# Mutating an antibody Fv against the RGS12 PDZ domain

An arginine on a loop of the target reaches into the antibody's heavy chain, close to a helix whose phenylalanine faces the light chain. The target is the PDZ domain of human Regulator of G-protein signaling 12, and the binder is an antibody Fv. All structures and binding effects described here are computed, not measured.

Target sequence: SVEVARGRAGYGFTLSGQAPCVLSCVMRGSPADFVGLRAGDQILAVNEINVKKASHEDVVKLIGKCSGVLHMVIAEG

Starting design: VH: EVQLVESGGGLVQPGGSLRLSCAASGFTLNKYTMHWVRQAPGKGLEWVAYIRASYGETSYADSVKGRFTISADTSKNTAYLQMNSLRAEDTAVYYCARELDGRGSSSILQYWGQGTLVTVSS VL: DIQMTQSPSSLSASVGDRVTITCRASQSIFKGLAWYQQKPGKAPKLLIYSASTLQSGVPSRFSGSRSGTDFTLTISSLQPEDFATYYCQQRFNGSLTFGQGTKVEIK

Co-folded model of the target and the binder:
């Protein structure tokens, strides 16, 4: 489980795939990088909502609605 | 027993060049980001550059962009700092450093060499 | 550019004193701050990273904290071996900036 602060340019990661979505890029020095996220990590939950089987679009929507600290459950790729 | 040993420092005139070496042992240099940090006599620490050899990524402080080039030779487990167009204000002890291992550890400098002195004077 | 304003520039204290050193970032850097100790003629030594995480082997009298863009290094009971210069360092957005340093002198 990680808590990612929102910076001026967002959280600092991109997604690919779905069910589950994986992190495709993590920017060096970003909030995502600080908490130890890496490309290849799978997103299992967003703000206590299970997203293991969610579509890519649904996961992007959930993350996009978050204006503050993003809470995620991650499995290392 | 991680060890970093800098070499190549010395006295050089303004406008001259030097190449510093950072020989690494106890770890594979290609798996880590390596940094150069300098310290002018009696002054504080100033970050100079880093290299992530495995990704070919480099970054430089504004004060050295265009004059210094950081590189690595993974077969020799050694990082380098090529310093061109040297100025008096480049006079400093130059340290190489390796980042802390683990997730979330970028730009946290755990291991440091003992430094090599570069003096730029006419 | 992110500026790190470290204060004080120097201080004198007695063995056993509580010592506090402050760094202020010119913008939010989240927990992206580390503290280093440097003794004369030696390379810096990592003390604290991610604002408050104590590096392995560092005595528990050292601690770090964050309030917004203000970061504090505390030595709870100053020891003779703590006579050194201390630097903060930010690591946000892939850049690295050190504070100007704080020299701690033992009375």
């Amino acid at each position: 489980s990680v808590e990612v602060a929102r910076g001026r340019a967002g959280y600092g990661f991109t997604l690919s795939g779905q069910a589950p979505c994986v992190l495709s890029c993590v920017m060096r020095g970003s909030p995502a990088d600080f908490v130890g996220l890496r490309a290849g990590d799978q997103i299992l939950a967003v703000n206590e909502i299970n997203v293991k089987k969610a579509s890519h679009e649904d996961v992007v929507k959930l993350i996009g609605k978050c204006s503050g600290v993003l809470h995620m459950v991650i499995a290392e790729g | 027993e991680v060890q970093l040993v800098e070499s190549g420092g010395g006295l050089v005139q303004p406008g001259g060049s030097l190449r510093l070496s950072c020989a690494a042992s106890g770890f594979t240099l290609n798996k880590y980001t390596m940094h150069w940090v300098r310290q002018a006599p009696g002054k504080g620490l100033e970050w100079v550059a880093y290299i992530r050899a495995s990704y070919g990524e480099t970054s430089y402080a504004d004060s050295v962009k265009g004059r210094f080039t950081i590189s690595a030779d993974t077969s020799k487990n050694t990082a380098y700092l090529q310093m061109n167009s040297l100025r008096a204000e480049d006079t400093a002890v130059y340290y190489c450093a390796r980042e802390l291992d683990g997730r979330g550890s970028s730009s946290i400098l755990q291991y440091w060499g003992q430094g090599t002195l570069v003096t730029v004077s006419s | 550019d992110i500026q790190m304003t470290q204060s004080p520039s120097s201080l004198s204290a007695s063995v056993g004193d509580r010592v506090t050193i402050t760094c202020r970032a010119s913008q939010s850097i989240f927990k992206g701050l580390a503290w280093y100790q440097q003794k004369p003629g030696k390379a810096p030594k990592l003390l604290i990273y991610s604002a408050s995480t104590l590096q392995s082997g560092v005595p528990s009298r050292f601690s770090g904290s964050r309030s917004g863009t203000d970061f504090t290094l505390t030595i709870s009971s100053l020891q003779p071996e703590d006579f050194a210069t201390y630097y903060c360092q930010q690591r946000f957005n892939g850049s690295l900036t050190f504070g100007q340093g704080t020299k701690v002198e033992i009375k």

HC and LC mark the binder's heavy and light chains, each numbered sequentially; unprefixed residues belong to the target. Each step mutates the running best, initially the starting design.

## Step 1: HC Y50→F, HC R103→D, LC N93→F

Together, HC Y50→F, HC R103→D and LC N93→F are predicted to weaken binding greatly, and the variant has no reliable pose. Originally, HC Y50 in CDR-H2 rests against R28, and LC N93 in CDR-L3 shares a backbone hydrogen bond with G29. HC R103 in CDR-H3 forms salt bridges with D41 and E76 and hydrogen-bonds to the G36 backbone, despite lying near the positive R38. Aspartate would probably be repelled by those acids, although the other mutations may contribute.

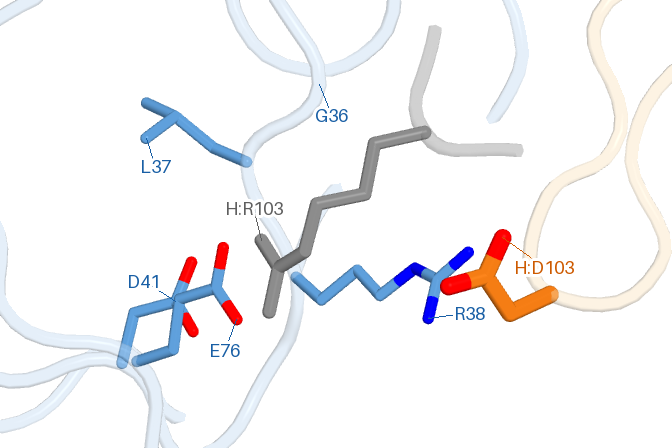
HC R103→D on the earlier pose near G36, R38, D41 and E76, with the old side chain gray, the new one orange and target residues blue. In every panel, a dashed line is a polar contact in that particular model; some don't hold up in repeat predictions, and the text doesn't count them.

## Step 2: HC Y50→Q, HC R103→K

The predicted grip of the HC Y50→Q, HC R103→K variant loosens sharply, again without a dependable pose. Lysine keeps the charge but lacks arginine's broad, branched tip, which may be needed to engage D41, E76 and G36 together. Glutamine also removes the ring beside R28, so either loss could be responsible.

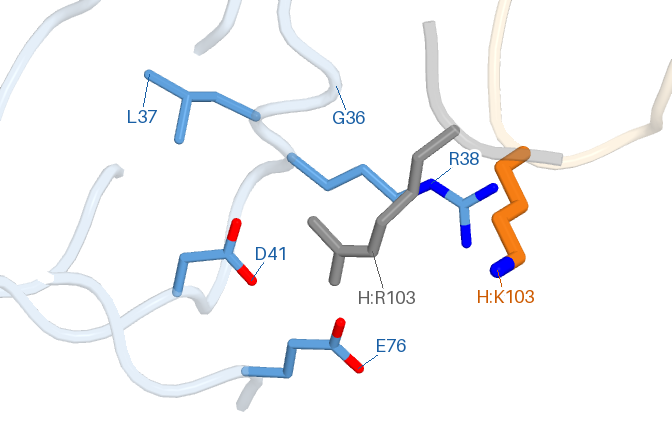
HC R103→K on the earlier pose, near G36, R38, D41 and E76.

## Step 3: LC I29→R, LC F92→L

As a result of LC I29→R and LC F92→L, much predicted affinity is lost, and no convincing complex forms. LC I29 in CDR-L1 only grazes the helical F34, whereas LC F92 lies against it. Leucine gives up an aromatic pairing, and arginine may disturb the shape of CDR-L1.

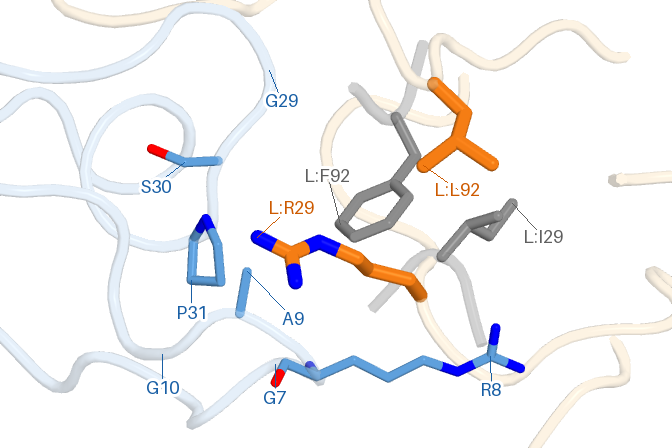
LC I29→R and LC F92→L on the earlier pose, near R8, G29 and P31.

## Step 4: HC D101→K, HC S107→F, LC N93→D

For HC D101→K, HC S107→F and LC N93→D, the prediction is that binding improves. HC S107 had hydrogen-bonded to R28; phenylalanine instead covers R28 and G29, while HC S106 gains a hydrogen bond to R28. LC D93 trades the backbone bond with G29 for a salt bridge to R8. Neither residue at HC 101 makes steady contact.

Nearby, HC T33 meets R28 and LC F92 reaches A5, while LC F30 leaves R6, G7 and P31. Added packing and charge pairing are plausible causes, and all three mutations are carried forward.

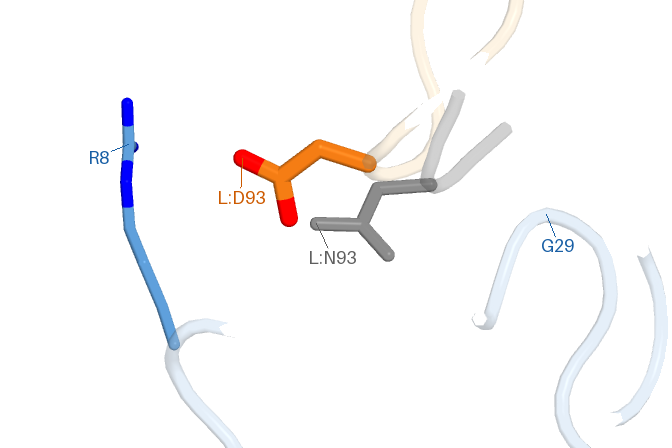
LC N93→D near R8 and G29, with the old binder laid onto the new pose.

## Step 5: HC H35→R, HC G104→R, LC G32→R

Grafting HC H35→R, HC G104→R and LC G32→R onto the running best greatly loosens its predicted grip and leaves the pose uncertain. HC H35 had skirted R28, and both glycines had brushed F34. Arginines here probably crowd the helix and bring positive charge toward R28.

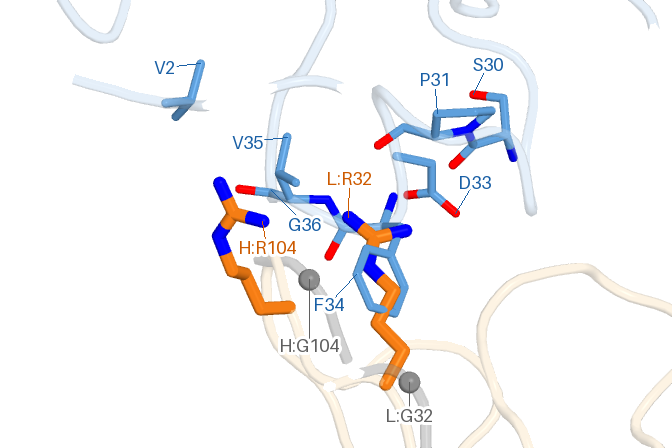
HC G104→R and LC G32→R on the earlier pose, near D33, F34 and G36.

## Step 6: HC F107→S, LC S95→P

The pair HC F107→S and LC S95→P weakens predicted binding. The restored serine hardly reaches R28 and leaves G29 uncovered. Proline, replacing a serine with no steady contact, just brushes R8, and neighboring LC G94 loses a backbone hydrogen bond to G29. Both losses involve the same target loop, and either could explain the decline.

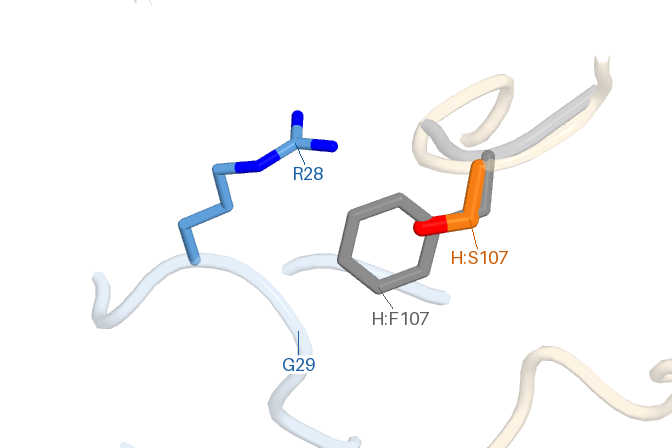
HC F107→S beside R28 and G29.

## Step 7: HC E57→W, HC G102→S

The modelled grip of the HC E57→W, HC G102→S variant loosens severely, with no trustworthy pose. HC E57 had only lightly touched R28, and HC G102 likewise R38. Tryptophan removes a negative charge near R28 and adds bulk, which may matter more than such faint contact suggests.

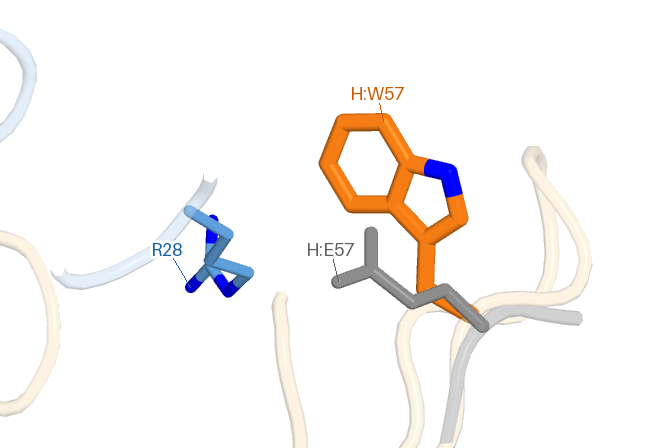
HC E57→W beside R28.

## Step 8: HC Y55→K, LC K31→N, LC L96→P

With HC Y55→K, LC K31→N and LC L96→P, predicted affinity is gained. HC 55 and LC 96 make no steady contact before or after, and LC 31 still only skims F34. LC D93 loses its salt bridge to R8 and settles against P31. These contacts do not explain the gain, which may reflect altered loop shape. All three mutations join the running best.

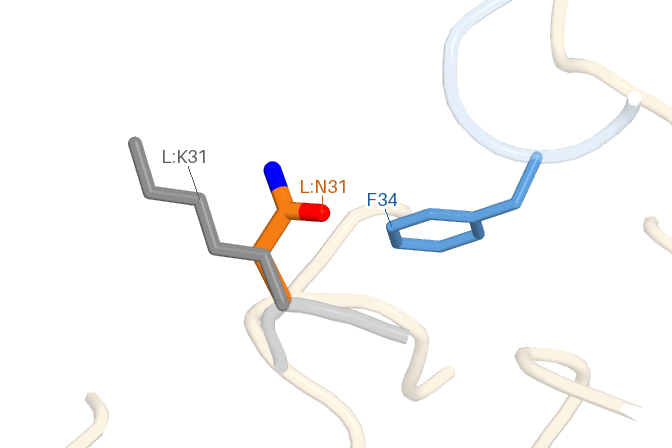
LC K31→N beside F34.

## Step 9: HC R52→M, HC G102→K

For HC R52→M and HC G102→K, predicted binding holds roughly steady. Methionine replaces a positive charge close to R28 with nonpolar packing, which should help. Lysine, like the glycine before it, scarcely touches R38, but its like charge might offset that benefit. Neither mutation is kept.

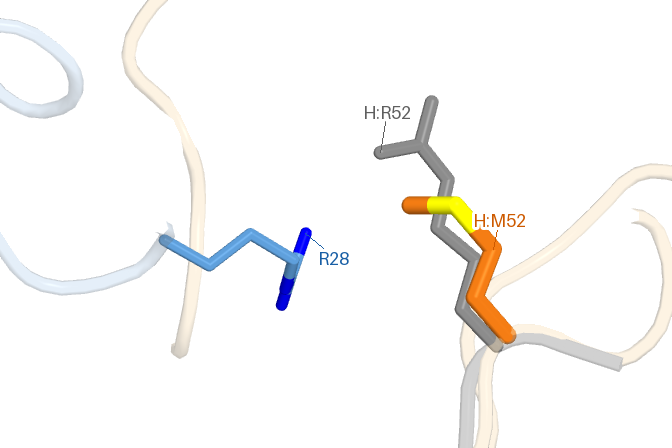
HC R52→M beside R28.

## Step 10: HC E57→Y, HC R103→V, HC S106→R

Adding HC E57→Y, HC R103→V and HC S106→R greatly loosens the predicted grip, and no credible pose remains. Valine cannot form the salt bridges to D41 and E76. HC S106 had hydrogen-bonded to R28 and D33, in a space probably too tight for arginine, and tyrosine removes an acid near R28.

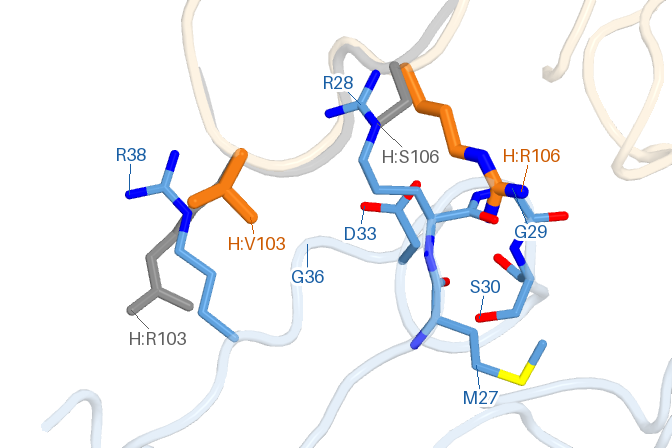
HC R103→V and HC S106→R on the earlier pose, near R28, D33, G36 and R38.

## Step 11: HC E99→V, HC G102→L, LC I29→V

Combining HC E99→V, HC G102→L and LC I29→V is predicted to weaken binding greatly, leaving the pose unresolved. HC G102 and LC I29 had only marginal contacts, with R38 and F34 respectively. HC E99 had formed a salt bridge with R28, so the likeliest cause is that this enclosed arginine loses its counter-charge.

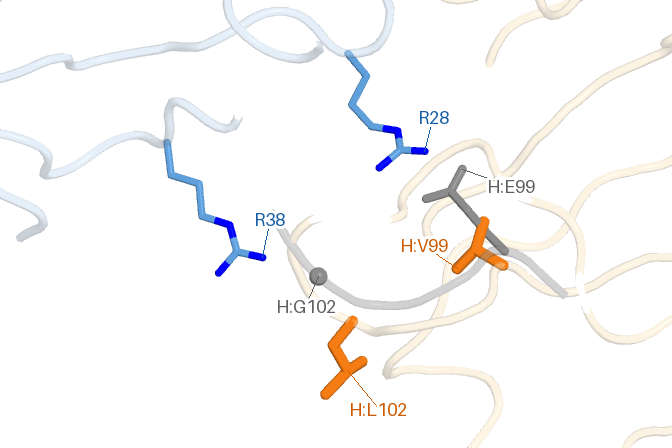
HC E99→V and HC G102→L on the earlier pose, near R28 and R38.

## Step 12: HC Y50→L, LC G32→A

The computed grip of the HC Y50→L, LC G32→A variant loosens. Leucine still lies against R28, and alanine presses on F34 more than glycine did. R28 gains a hydrogen bond from HC T33, a salt bridge from HC E57 and contact with HC F107, which leaves G29. The added contacts do not account for the decline; perhaps tyrosine's flat ring suits arginine better, or alanine crowds the helix.

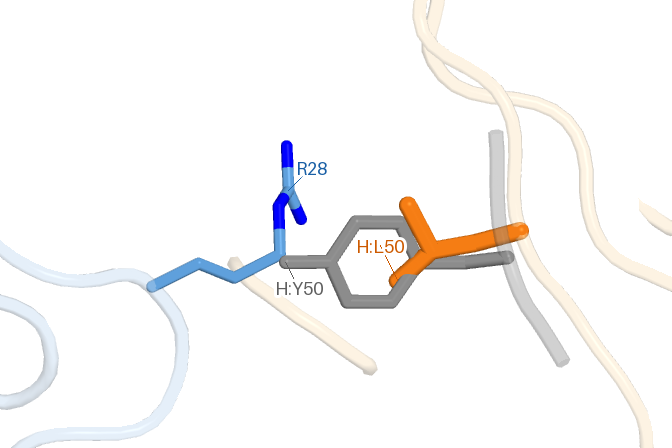
HC Y50→L beside R28.

## Step 13: HC T33→V, HC R52→L

As a result of HC T33→V and HC R52→L, predicted affinity is gained. Valine in CDR-H1 keeps threonine's contact with R28 using a wholly nonpolar side chain. Leucine makes no steady contact but removes the like charge beside R28. Relief of repulsion is plausible, although step 9 also removed that charge without net gain, so valine may matter too. Both mutations are carried forward.

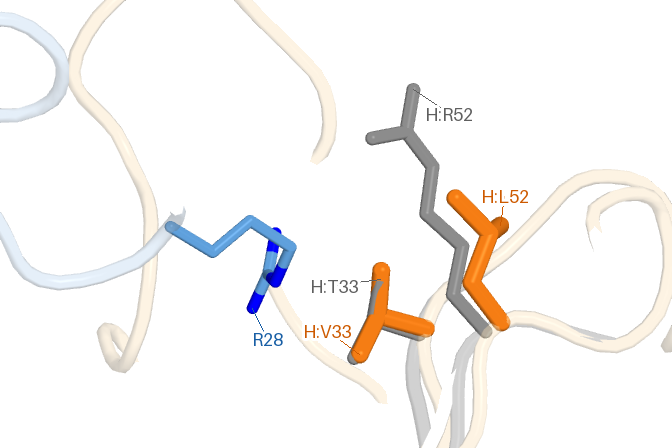
HC T33→V and HC R52→L beside R28.

## Step 14: HC Y50→D, HC R103→L, LC G94→I

For HC Y50→D, HC R103→L and LC G94→I, predicted binding deteriorates sharply, and the variant cannot be placed reliably. Aspartate removes a tyrosine that now both hydrogen-bonds to R28 and lies against it. Leucine offers D41 and E76 no charge, and isoleucine may distort the backbone through which LC G94 bonds to G29.

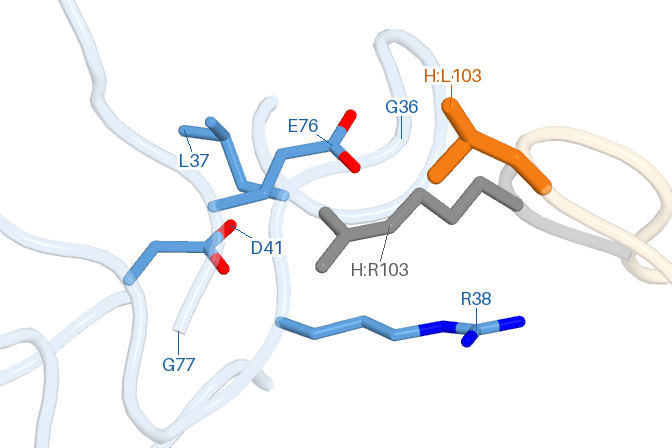
HC R103→L on the earlier pose, near G36, R38, D41 and E76.

## Step 15: HC E57→A, HC G102→L, LC G32→E

Grafting HC E57→A, HC G102→L and LC G32→E onto the running best greatly loosens its modelled grip. Alanine gives up the contact HC E57 now makes with R28, while leucine remains at the fringe of R38. Glutamate pushes against F34, a poor partner for a charge, and LC F30 loses that ring. HC F107 also leaves G29, and a salt bridge between framework LC D1 and R8 disappears.

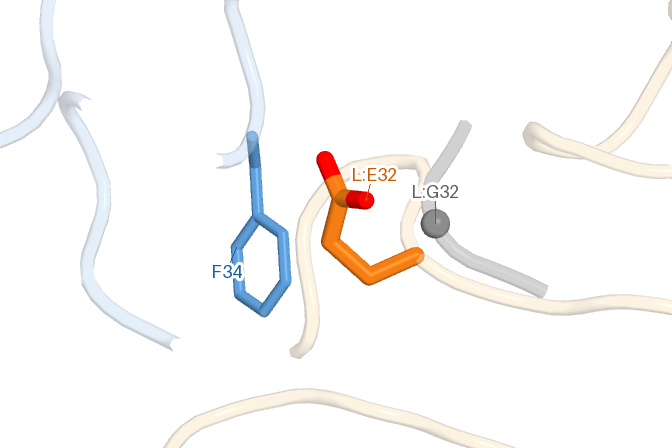
LC G32→E beside F34.

## Step 16: HC Q110→D, LC G32→A

The pair HC Q110→D and LC G32→A weakens predicted binding. HC 110 has no steady contact in either form, while alanine again presses on F34. The parallel with step 12 suggests that even a methyl group is unwelcome at LC 32, though alanine is never tested alone.

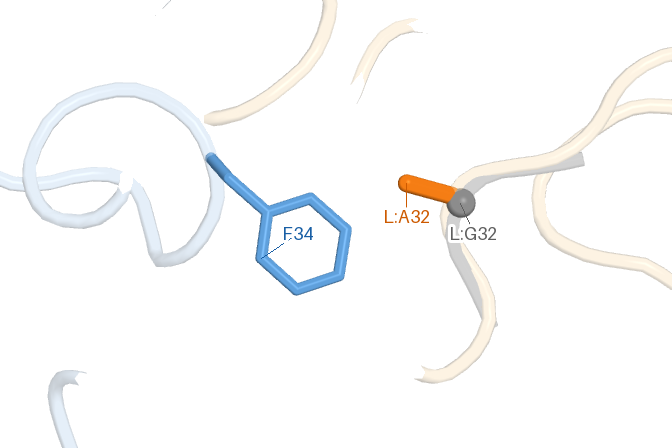
LC G32→A beside F34.

## Step 17: HC V33→P, HC G102→L, LC G32→D

The predicted grip of the HC V33→P, HC G102→L, LC G32→D variant loosens greatly. Proline keeps the contact with R28, and leucine only brushes R38. Aspartate and HC S106 now meet F34, but LC F30 and LC F92 both lose it, and LC D93 loses a hydrogen bond to the R8 backbone. As in step 15, an acid at LC 32 appears to displace aromatic packing.

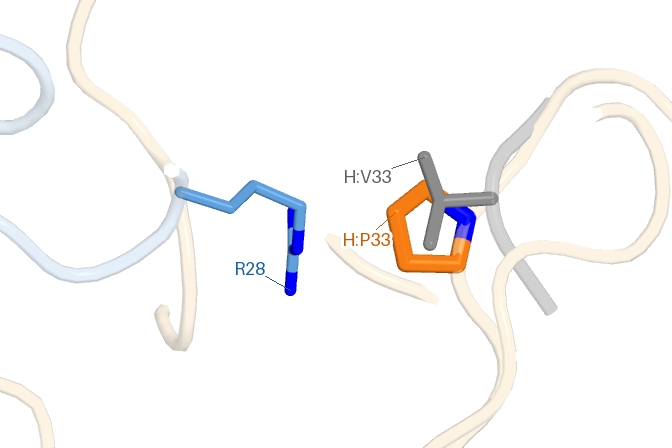
HC V33→P beside R28.

## The resulting design

The best design overall comes from step 13. It carries HC T33→V, R52→L, Y55→K, D101→K and S107→F, with LC K31→N, N93→D and L96→P. It is predicted to bind far better than the starting design, although its interface is modelled with only moderate confidence.

Final design: VH: EVQLVESGGGLVQPGGSLRLSCAASGFTLNKYVMHWVRQAPGKGLEWVAYILASKGETSYADSVKGRFTISADTSKNTAYLQMNSLRAEDTAVYYCARELKGRGSSFILQYWGQGTLVTVSS VL: DIQMTQSPSSLSASVGDRVTITCRASQSIFNGLAWYQQKPGKAPKLLIYSASTLQSGVPSRFSGSRSGTDFTLTISSLQPEDFATYYCQQRFDGSPTFGQGTKVEIK

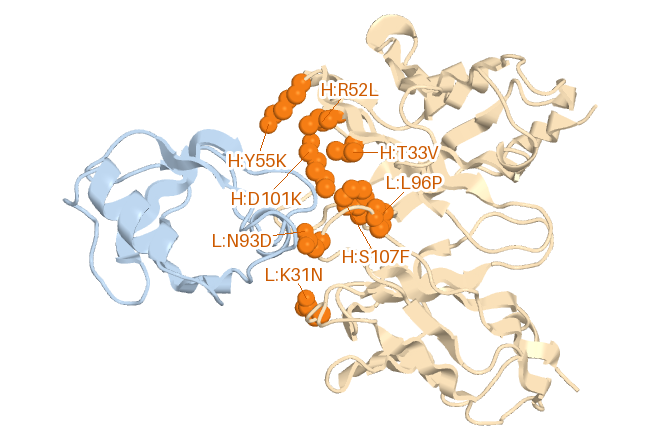
The whole final complex, with the target pale blue, the binder pale orange and side chains that differ from the start as orange spheres.

## What the target wants from a binder

Because every step combines mutations, preferences at single positions are inferences. Around R28, the predictions favor an acid at HC 99, tyrosine at HC 50, glutamate at HC 57, a small hydrogen-bonding serine at HC 106, and nonpolar residues at HC 33 and HC 52. They favor arginine at HC 103, facing D41, E76 and G36; every variant replacing it, even with lysine, fares far worse.

At G29, they favor an aromatic cover from HC F107 and a backbone hydrogen bond from LC G94. F34 is best served by the rings of LC F30 and LC F92, alongside LC R91, while acids at LC 1 and LC 93 lie near R8.

The predictions argue against any side chain at LC 32, bulk at HC 104 or HC 106, and stripping acids or rings from around R28. On this surface, an added contact can accompany weaker predicted binding, particularly when established packing is displaced.